# Tuning an antibody Fv against peptidyl-prolyl cis-trans isomerase C

Target, peptidyl-prolyl cis-trans isomerase C: MSTIAASHILVEQKFEAEDLLKKLGEGESFADLAKKFSKCPSGQNGGQLGEFGKGQMVLPFEQAAFGLDVDQVSEPVQTQFGYHLILRTK

Starting Fv, with VH and VL each numbered sequentially: VH: QITLKESGPTLVKPTQTLTLTCTFSGFSLSSSIVMVSWIRQPPGKALEWLASIYFTDNKSNNPSLKSRLTVTKDTSKNQVVLTMTNMDPVDTATYYCARSPEKPLMSLVFGVWGQGTLVTVSS VL: DIQMTQSPSSLSTSVGDRVTITCRASQGISSYLAWYQQKPGKAPKLLIYAASRLQSGVASRFSGSGSGTDFTFTISSLQPEDVATYFCQQIDETSSTFGQGTKLEIK

Modelled complex:
Amino acid sequence: MSTIAASHILVEQKFEAEDLLKKLGEGESFADLAKKFSKCPSGQNGGQLGEFGKGQMVLPFEQAAFGLDVDQVSEPVQTQFGYHLILRTK
Amino acid sequence: QITLKESGPTLVKPTQTLTLTCTFSGFSLSSSIVMVSWIRQPPGKALEWLASIYFTDNKSNNPSLKSRLTVTKDTSKNQVVLTMTNMDPVDTATYYCARSPEKPLMSLVFGVWGQGTLVTVSS
Amino acid sequence: DIQMTQSPSSLSTSVGDRVTITCRASQGISSYLAWYQQKPGKAPKLLIYAASRLQSGVASRFSGSGSGTDFTFTISSLQPEDVATYFCQQIDETSSTFGQGTKLEIK
Repeated sequence: MSTIAASHILVEQKFEAEDLLKKLGEGESFADLAKKFSKCPSGQNGGQLGEFGKGQMVLPFEQAAFGLDVDQVSEPVQTQFGYHLILRTK
Repeated sequence: QITLKESGPTLVKPTQTLTLTCTFSGFSLSSSIVMVSWIRQPPGKALEWLASIYFTDNKSNNPSLKSRLTVTKDTSKNQVVLTMTNMDPVDTATYYCARSPEKPLMSLVFGVWGQGTLVTVSS
Repeated sequence: DIQMTQSPSSLSTSVGDRVTITCRASQGISSYLAWYQQKPGKAPKLLIYAASRLQSGVASRFSGSGSGTDFTFTISSLQPEDVATYFCQQIDETSSTFGQGTKLEIK
């Protein structure tokens, strides 16, 4: 079964995700932004989620994450949890 | 050891409102990434998902019952509460609370269940 | 709304036999399917999620396969303690539908 690994930053509003994406483009660290701004407890570990396969996570997250190249960051992704920036790490 | 326990009335009259409480031990709602859900099972019939509340306090309700259901979370008491309005005899069922596996961003999968409580709706 | 058709509705077989139960979804659901075991008077127990992933603490004789619309649950060698009702669950983003169940008995 094919798996990937990713990190994410979860925020409440889309504009917050857009602001963070701008900060990433300016060279700020994804892990540091996750620690500072993520609403998910995974933020304390740089947003790391570990490895996962298809059918495990909520569909919009899965579709976005599996569509990324390694080291690519997504556009803002809406799920029932809020808005995510997703970084594929494997 | 993680446990979930449903509590509330076992007999409700038609048109009344049902309030059920799920109490958790062995983990904390305030520091977890889990999703908590309510599911019911009429005697001899299939399970039916009712409502869920996420670690972000977002909620989702079964569309067929949406206006009747309210789910709330009280992290200080480590409890989740289901309120279901306008009860009818067809709502007679065993009501369960359940928690997702302890993995991030899980879909609606029910990894740990309470023992269930039978609620009978009759005059 | 996605309908789940589970078959057979009941099954009687011998200890050591291979057991196969199927679920068919009315629409494609990728790998968003779980399998549960429920013994009389008890809460369901999650066995398999994401169509084929074994839940922690579940015996390796249980397995699942499939994607899209057709899914199979297998017990490789039936044990006495496996007498139960088994059912599938399809998972939508914010909703869920369960199969009607398969009652498994030993001859």

All structures and binding changes here come from a model's predictions, not from measurements.

## The VH loops and their VL neighbours

Q: In trial 1, VH I33 rests against target P41, and VH S107 hydrogen-bonds to the backbone of target Q56. What does VH I33D + VH S107P do?

A: Predicted binding is improved, and both mutations are carried forward. VH D33 stays on target P41, while VH P107 trades the hydrogen bonds for contact with target M57. VL R53 now bonds to target Q56, and VH N58 to the backbone of target F81. Proline may steady the loop, though its effect is not isolated.

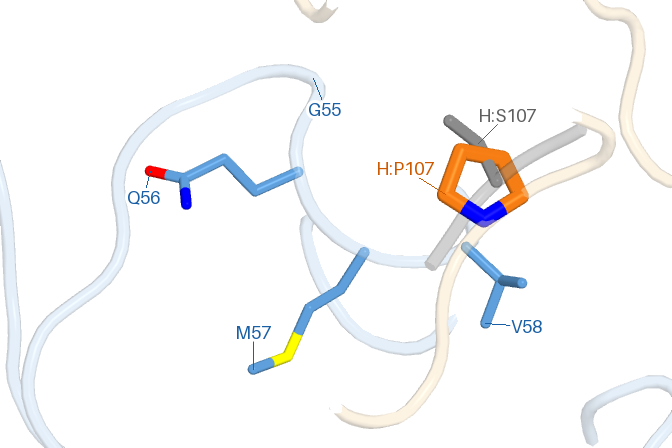
VH S107P near target G55 to V58, with the old side chain gray, the new one orange and target residues blue. Here and below, any dashes link polar atoms that lie close in one sampled model; some don't hold up in repeat predictions, and the text doesn't count them.

Q: Trial 2 makes VH M106S + VH V109Y + VL D92Y. VH M106 grazes target Q56, V58 and F81, and the other two lack stable contacts. What follows?

A: Predicted binding improves, making this the running best. VH S106 remains marginal, VH Y109 hydrogen-bonds to the backbone of target G55, and VL Y92 lies against target L59. The tyrosines probably reach surface that the shorter residues miss.

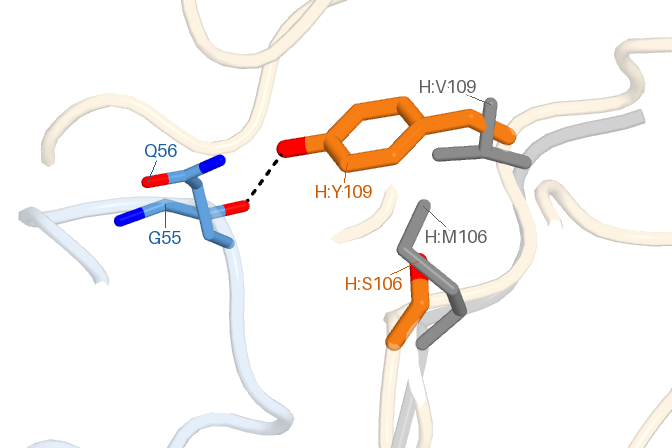
VH M106S + VH V109Y beside target G55 and Q56.

Q: VH K103 bonds to the backbone of target E51, and VH P107 covers target Q56 to V58. VL Y32 contacts target G55, L59 and E62, hydrogen-bonding to E62 and the M57 and L59 backbones. How does trial 3, VH K103R + VH P107L + VL Y32F, fare?

A: Predicted binding is greatly reduced. VH R103 keeps its bond, but VL F32, lacking a hydroxyl, retains only packing. VH L107 shifts to target F81, and VH L105 loses its backbone bond to target V58. Lost bonds and a rearranged loop may both contribute.

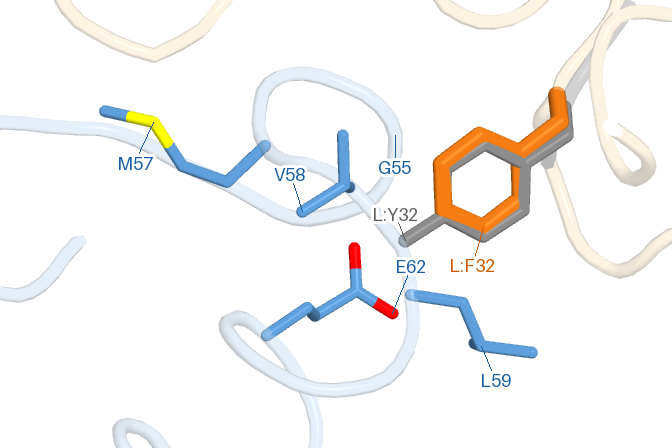
VL Y32F among target G55, M57, L59 and E62.

Q: Trial 4 is VH D33E + VH T56I + VL R53K. The original residues touch target P41, F81 and Q56 respectively, the last with a hydrogen bond. What happens?

A: The set reduces predicted binding. VH E33 adds target C40 and VH I56 adds target K39, but VL K53 meets target Q56 without bonding, and VH Y109 loses its bond to target G55. The extra bulk may nudge the fit out of alignment.

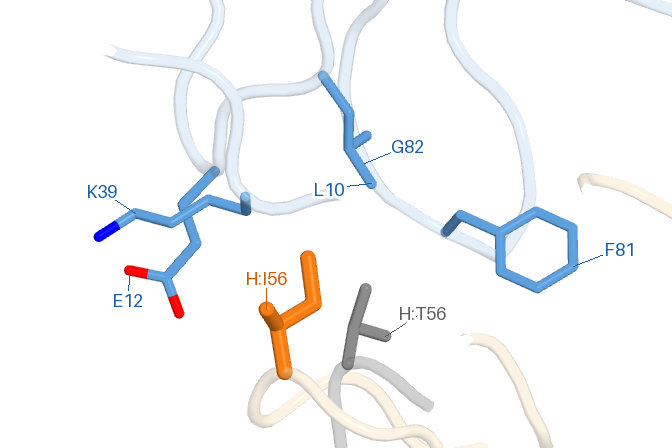
VH T56I near target L10, K39 and F81.

## Around CDR-H3

Q: VH P104 sits on target L49, and VH Y109 bonds to the backbone of target G55. What comes of VH P104M + VH Y109E in trial 5?

A: Predicted binding is reduced. VH M104 reaches target P41 and S42 as well as L49, while VH E109 makes no lasting contact. The wider packing may not repay the loss of a hydrogen bond and of proline's rigidity.

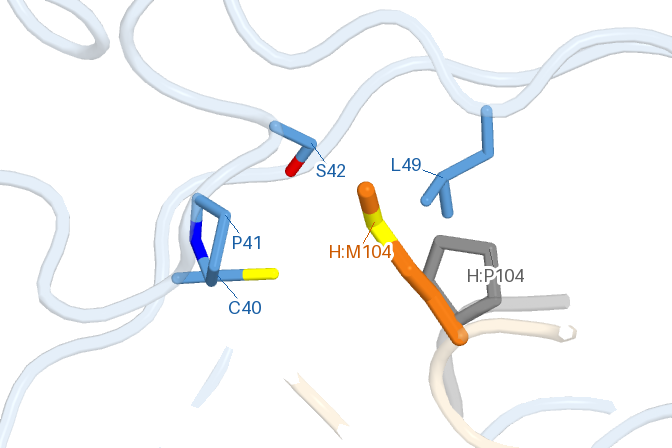
VH P104M with target P41, S42 and L49.

Q: Trial 6 brings VH T56V + VH P107W + VL Y49T. VH T56 touches target F81, VH P107 covers target Q56 to V58, and framework residue VL Y49 brushes target Q56. What is the effect?

A: Predicted binding falls sharply. The Fv docks differently, with VH W107 on target K39, C40 and P41, and the other two new residues disengaged. Tryptophan is plausibly too large for the proline's niche.

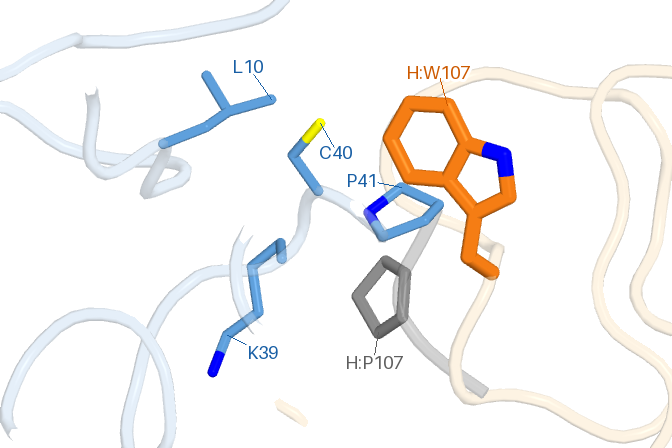
VH P107W near target K39, C40 and P41, with the old binder laid onto the new pose.

Q: VH D33 touches target P41, VH M35 touches target F81, and VL R53 bonds to target Q56. How does trial 7, VH D33E + VH M35S + VL R53N, compare?

A: Predicted binding is essentially unchanged, so the trial 2 design stays. VH E33 keeps target P41, while VH S35 and VL N53 only skim their partners. The methionine packing and arginine bond therefore look dispensable.

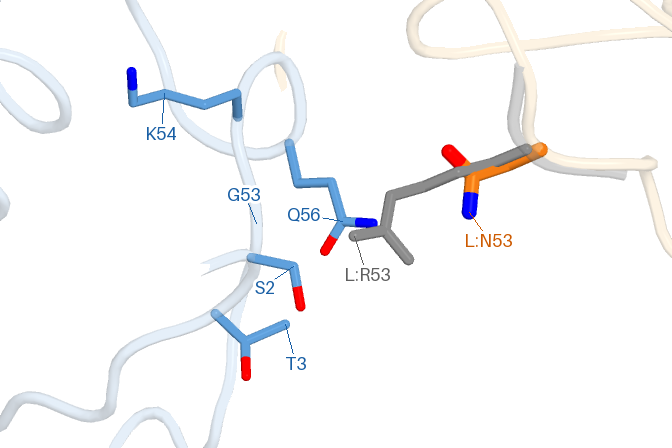
VL R53N near target G53, K54 and Q56.

Q: Trial 8 makes VH L105W + VH P107F + VL Y49E. VH L105 nestles among target H8, F61, F81 and H84, pairing backbones with target V58. VH P107 covers target Q56 to V58, and VL Y49 grazes target Q56. What results?

A: The result is reduced predicted binding. VH W105 gains target C40, L49 and M57 but loses F61 and the V58 bond. VH F107 moves to target F81, which VH M35 and VH F55 leave, and VL E49 bonds to target Q56. The large rings seem to displace useful contacts.

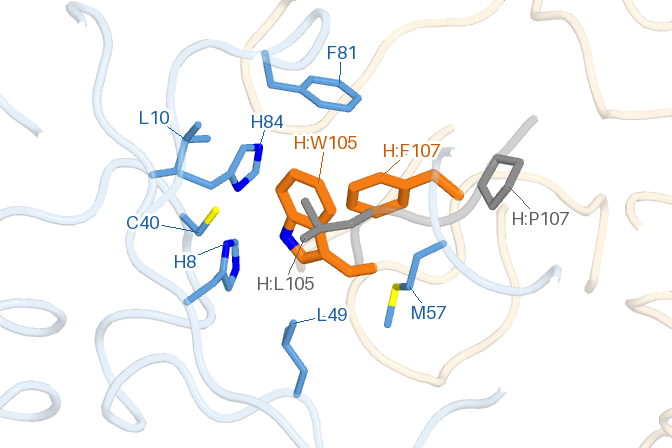
VH L105W + VH P107F among target H8, M57, F81 and H84.

## Facing target Q80, F81 and the E51 to E62 stretch

Q: VH T56 touches target F81, while VH N58 and VH Y109 bond to the backbones of target Q80 and G55. What does trial 9, VH T56S + VH N58S + VH Y109V, do?

A: Predicted binding is greatly reduced. The model finds no reliable placement for the Fv, so new contacts cannot be read. Shortening three contacting side chains at once may remove too much support.

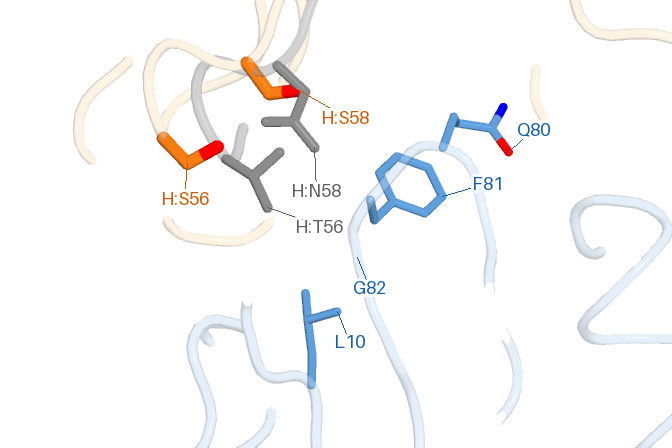
VH N58S + VH T56S near target Q80 and F81, with the variant laid onto the earlier pose.

Q: Trial 10 pairs VH K103R + VL R53S. The old residues bond to the target E51 backbone and to target Q56, respectively. What changes?

A: Predicted binding stays about level, and neither mutation is kept. VH R103 holds target E51, touches target F52 and bonds to target Q56, which VL S53 hardly reaches. The gains may offset the loss, or neither may matter much.

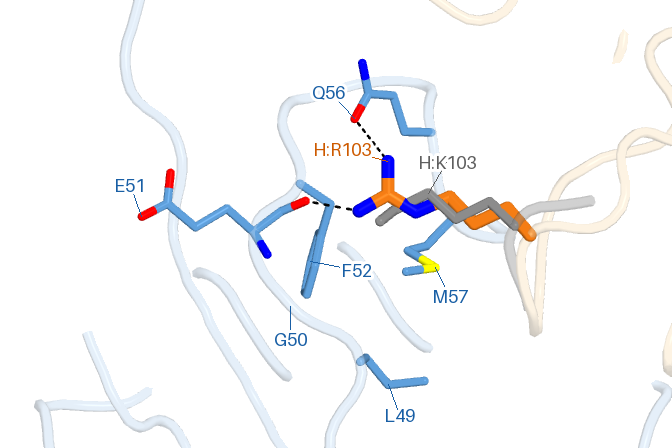
VH K103R with target E51, F52 and Q56.

Q: VH N58 bonds to the target Q80 backbone, and VL Y32 to target M57, L59 and E62. How does VH N58S + VL Y32R perform in trial 11?

A: It reduces predicted binding. VH S58 keeps its bond. VL R32 forms a salt bridge with target E62 and retains the M57 bond, but loses the L59 bond and G55 packing. VH Y109 also loses its bond. Charge pairing apparently cannot replace the tyrosine's fit.

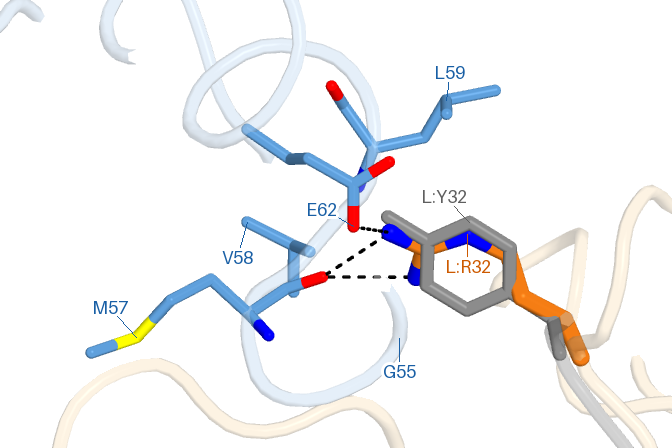
VL Y32R beside target M57, L59 and E62.

Q: Trial 12 is VH S32Y + VL Y32I + VL A50R. VH S32 has no stable partner, VL Y32 has its hydrogen-bond network, and VL A50 lies on target G55. What happens?

A: Predicted binding drops steeply. VL I32 keeps only target G55, and VL R50 moves to target Q56. VH Y32 takes target P41 as VH D33 and VH F55 lose it. The missing network is a likely cause, perhaps with crowding.

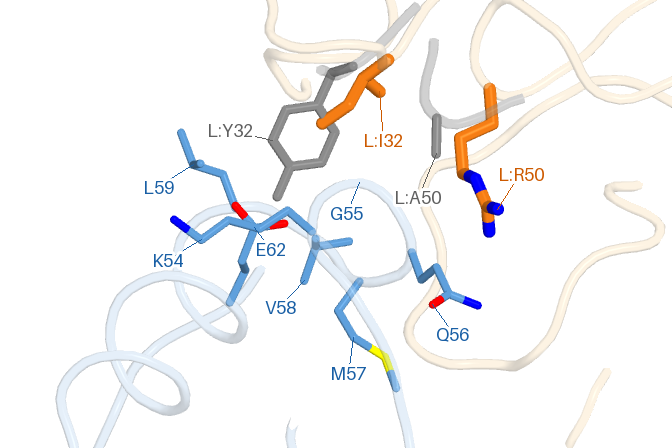
VL Y32I + VL A50R near target G55, Q56, L59 and E62.

## The rim and CDR-L1

Q: Trial 13 makes VH S31T + VH S100T + VL E93D, at positions without steady target contact in the running best. What is the outcome?

A: Predicted binding is improved, and all three are carried forward. Of the new residues, only VH T31 even grazes the target, at P41. Elsewhere, VH L105 gains target M57 and VL T94 gains target Q80, suggesting an indirect effect on loop shape.

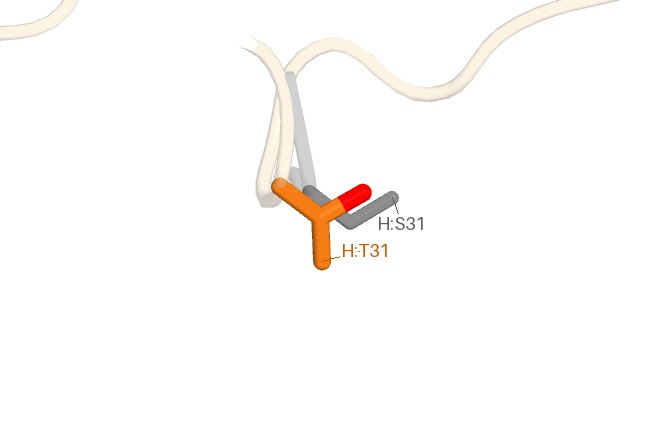
VH S31T, with no target residue close enough to draw.

Q: VH M35 touches target F81, VL Y32 bonds to target M57, L59 and E62, and VL R53 bonds to target Q56. What follows VH M35F + VL Y32G + VL R53L in trial 14?

A: Predicted binding is reduced. VH F35 adds target Q80, VL L53 touches target Q56 without bonding, and VL G32 loses contact altogether. VH F55 also leaves target L10 and C40. Removing the tyrosine probably contributes again.

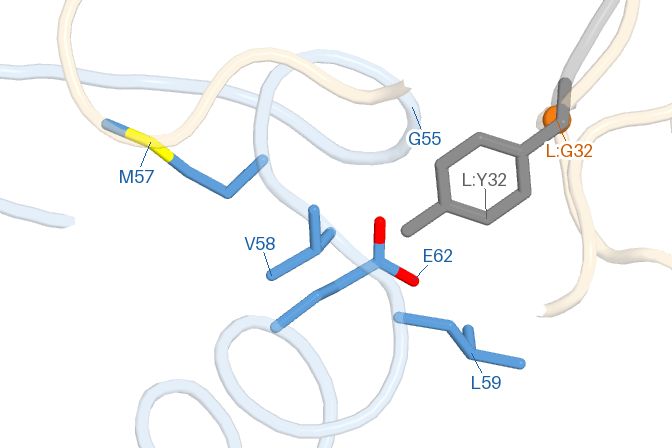
VL Y32G opposite target G55, M57, L59 and E62.

Q: Trial 15 combines VH D57G + VH S60A + VL I91T. None of the old residues consistently touches the target. How does it fare?

A: Predicted binding improves, and this becomes the running best. The new residues make no steady contacts either, so contacts do not explain the gain.

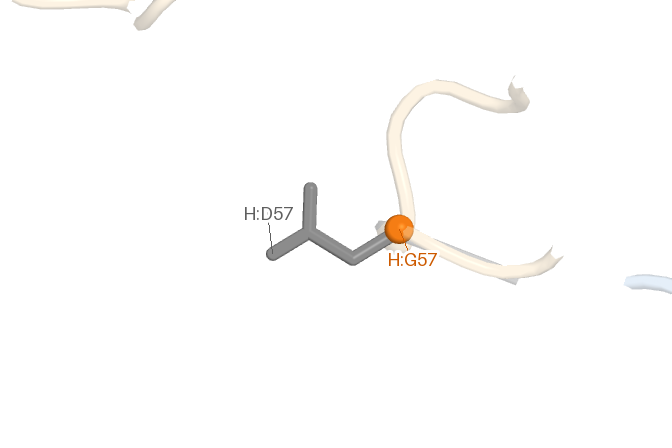
VH D57G, with no target residue within drawing range.

Q: Trial 16 makes VH S30G + VH E102D, where neither original residue has a stable target partner. What results?

A: Predicted binding is about unchanged, and the pair is not kept. Both new residues also lack steady contacts.

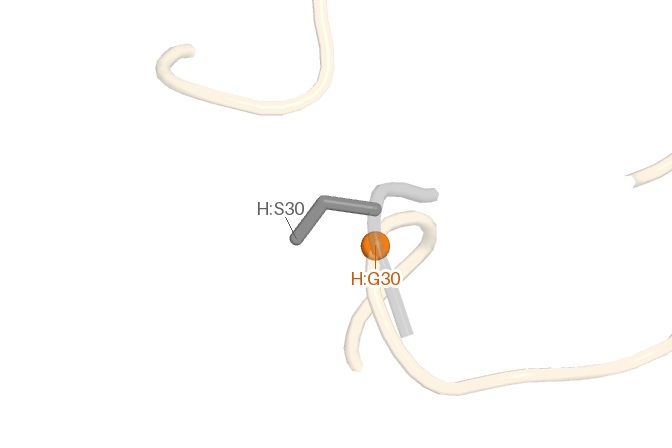
VH S30G, with no target residue near enough to show.

## What the target wants

The overall best design comes from trial 15 and carries the mutations of trials 1, 2, 13 and 15. Its predicted binding is greatly improved over the start, with a confidently modelled interface.

Final design: VH: QITLKESGPTLVKPTQTLTLTCTFSGFSLSTSDVMVSWIRQPPGKALEWLASIYFTGNKANNPSLKSRLTVTKDTSKNQVVLTMTNMDPVDTATYYCARTPEKPLSPLYFGVWGQGTLVTVSS VL: DIQMTQSPSSLSTSVGDRVTITCRASQGISSYLAWYQQKPGKAPKLLIYAASRLQSGVASRFSGSGSGTDFTFTISSLQPEDVATYFCQQTYDTSSTFGQGTKLEIK

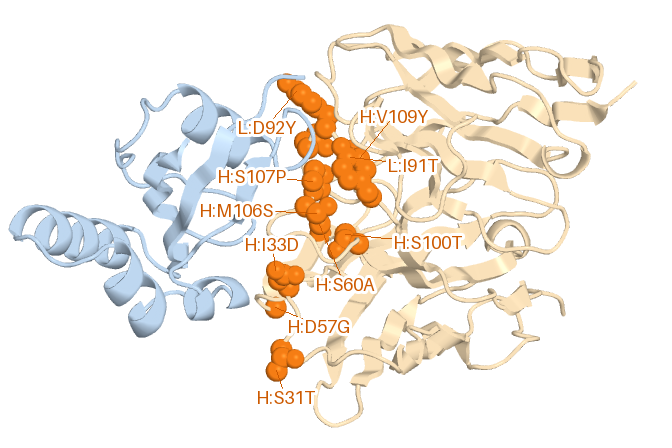
The final complex, with the target pale blue, the binder pale orange and side chains that differ from the start as orange spheres.

The predictions favor leucine at VH 105, filling the pocket of target H8, M57, F61, F81 and H84 while pairing backbones with target V58, and compact prolines at VH 104 and VH 107. They also favor tyrosine at VL 32, which combines ring packing with hydrogen bonds to target M57, L59 and E62. Every variant replacing it fares worse, although each carries other mutations too.

Around this core, the favored design places aromatic VH Y54 and VH F55 on target F81, supported by the modestly sized VH T56 and by polar VH N58 at the target Q80 backbone. Tyrosines at VH 109 and VL 92 reach target G55 and L59. VH 33, VH 35, VH 103 and VL 53 appear more tolerant, and mutations outside direct contact can help.

The predictions argue against bulky replacements at VH 105 or VH 107, against shortening VH 56, VH 58 and VH 109 together, and against trading hydrogen bonds to the target V58 or L59 backbone for extra packing or a salt bridge.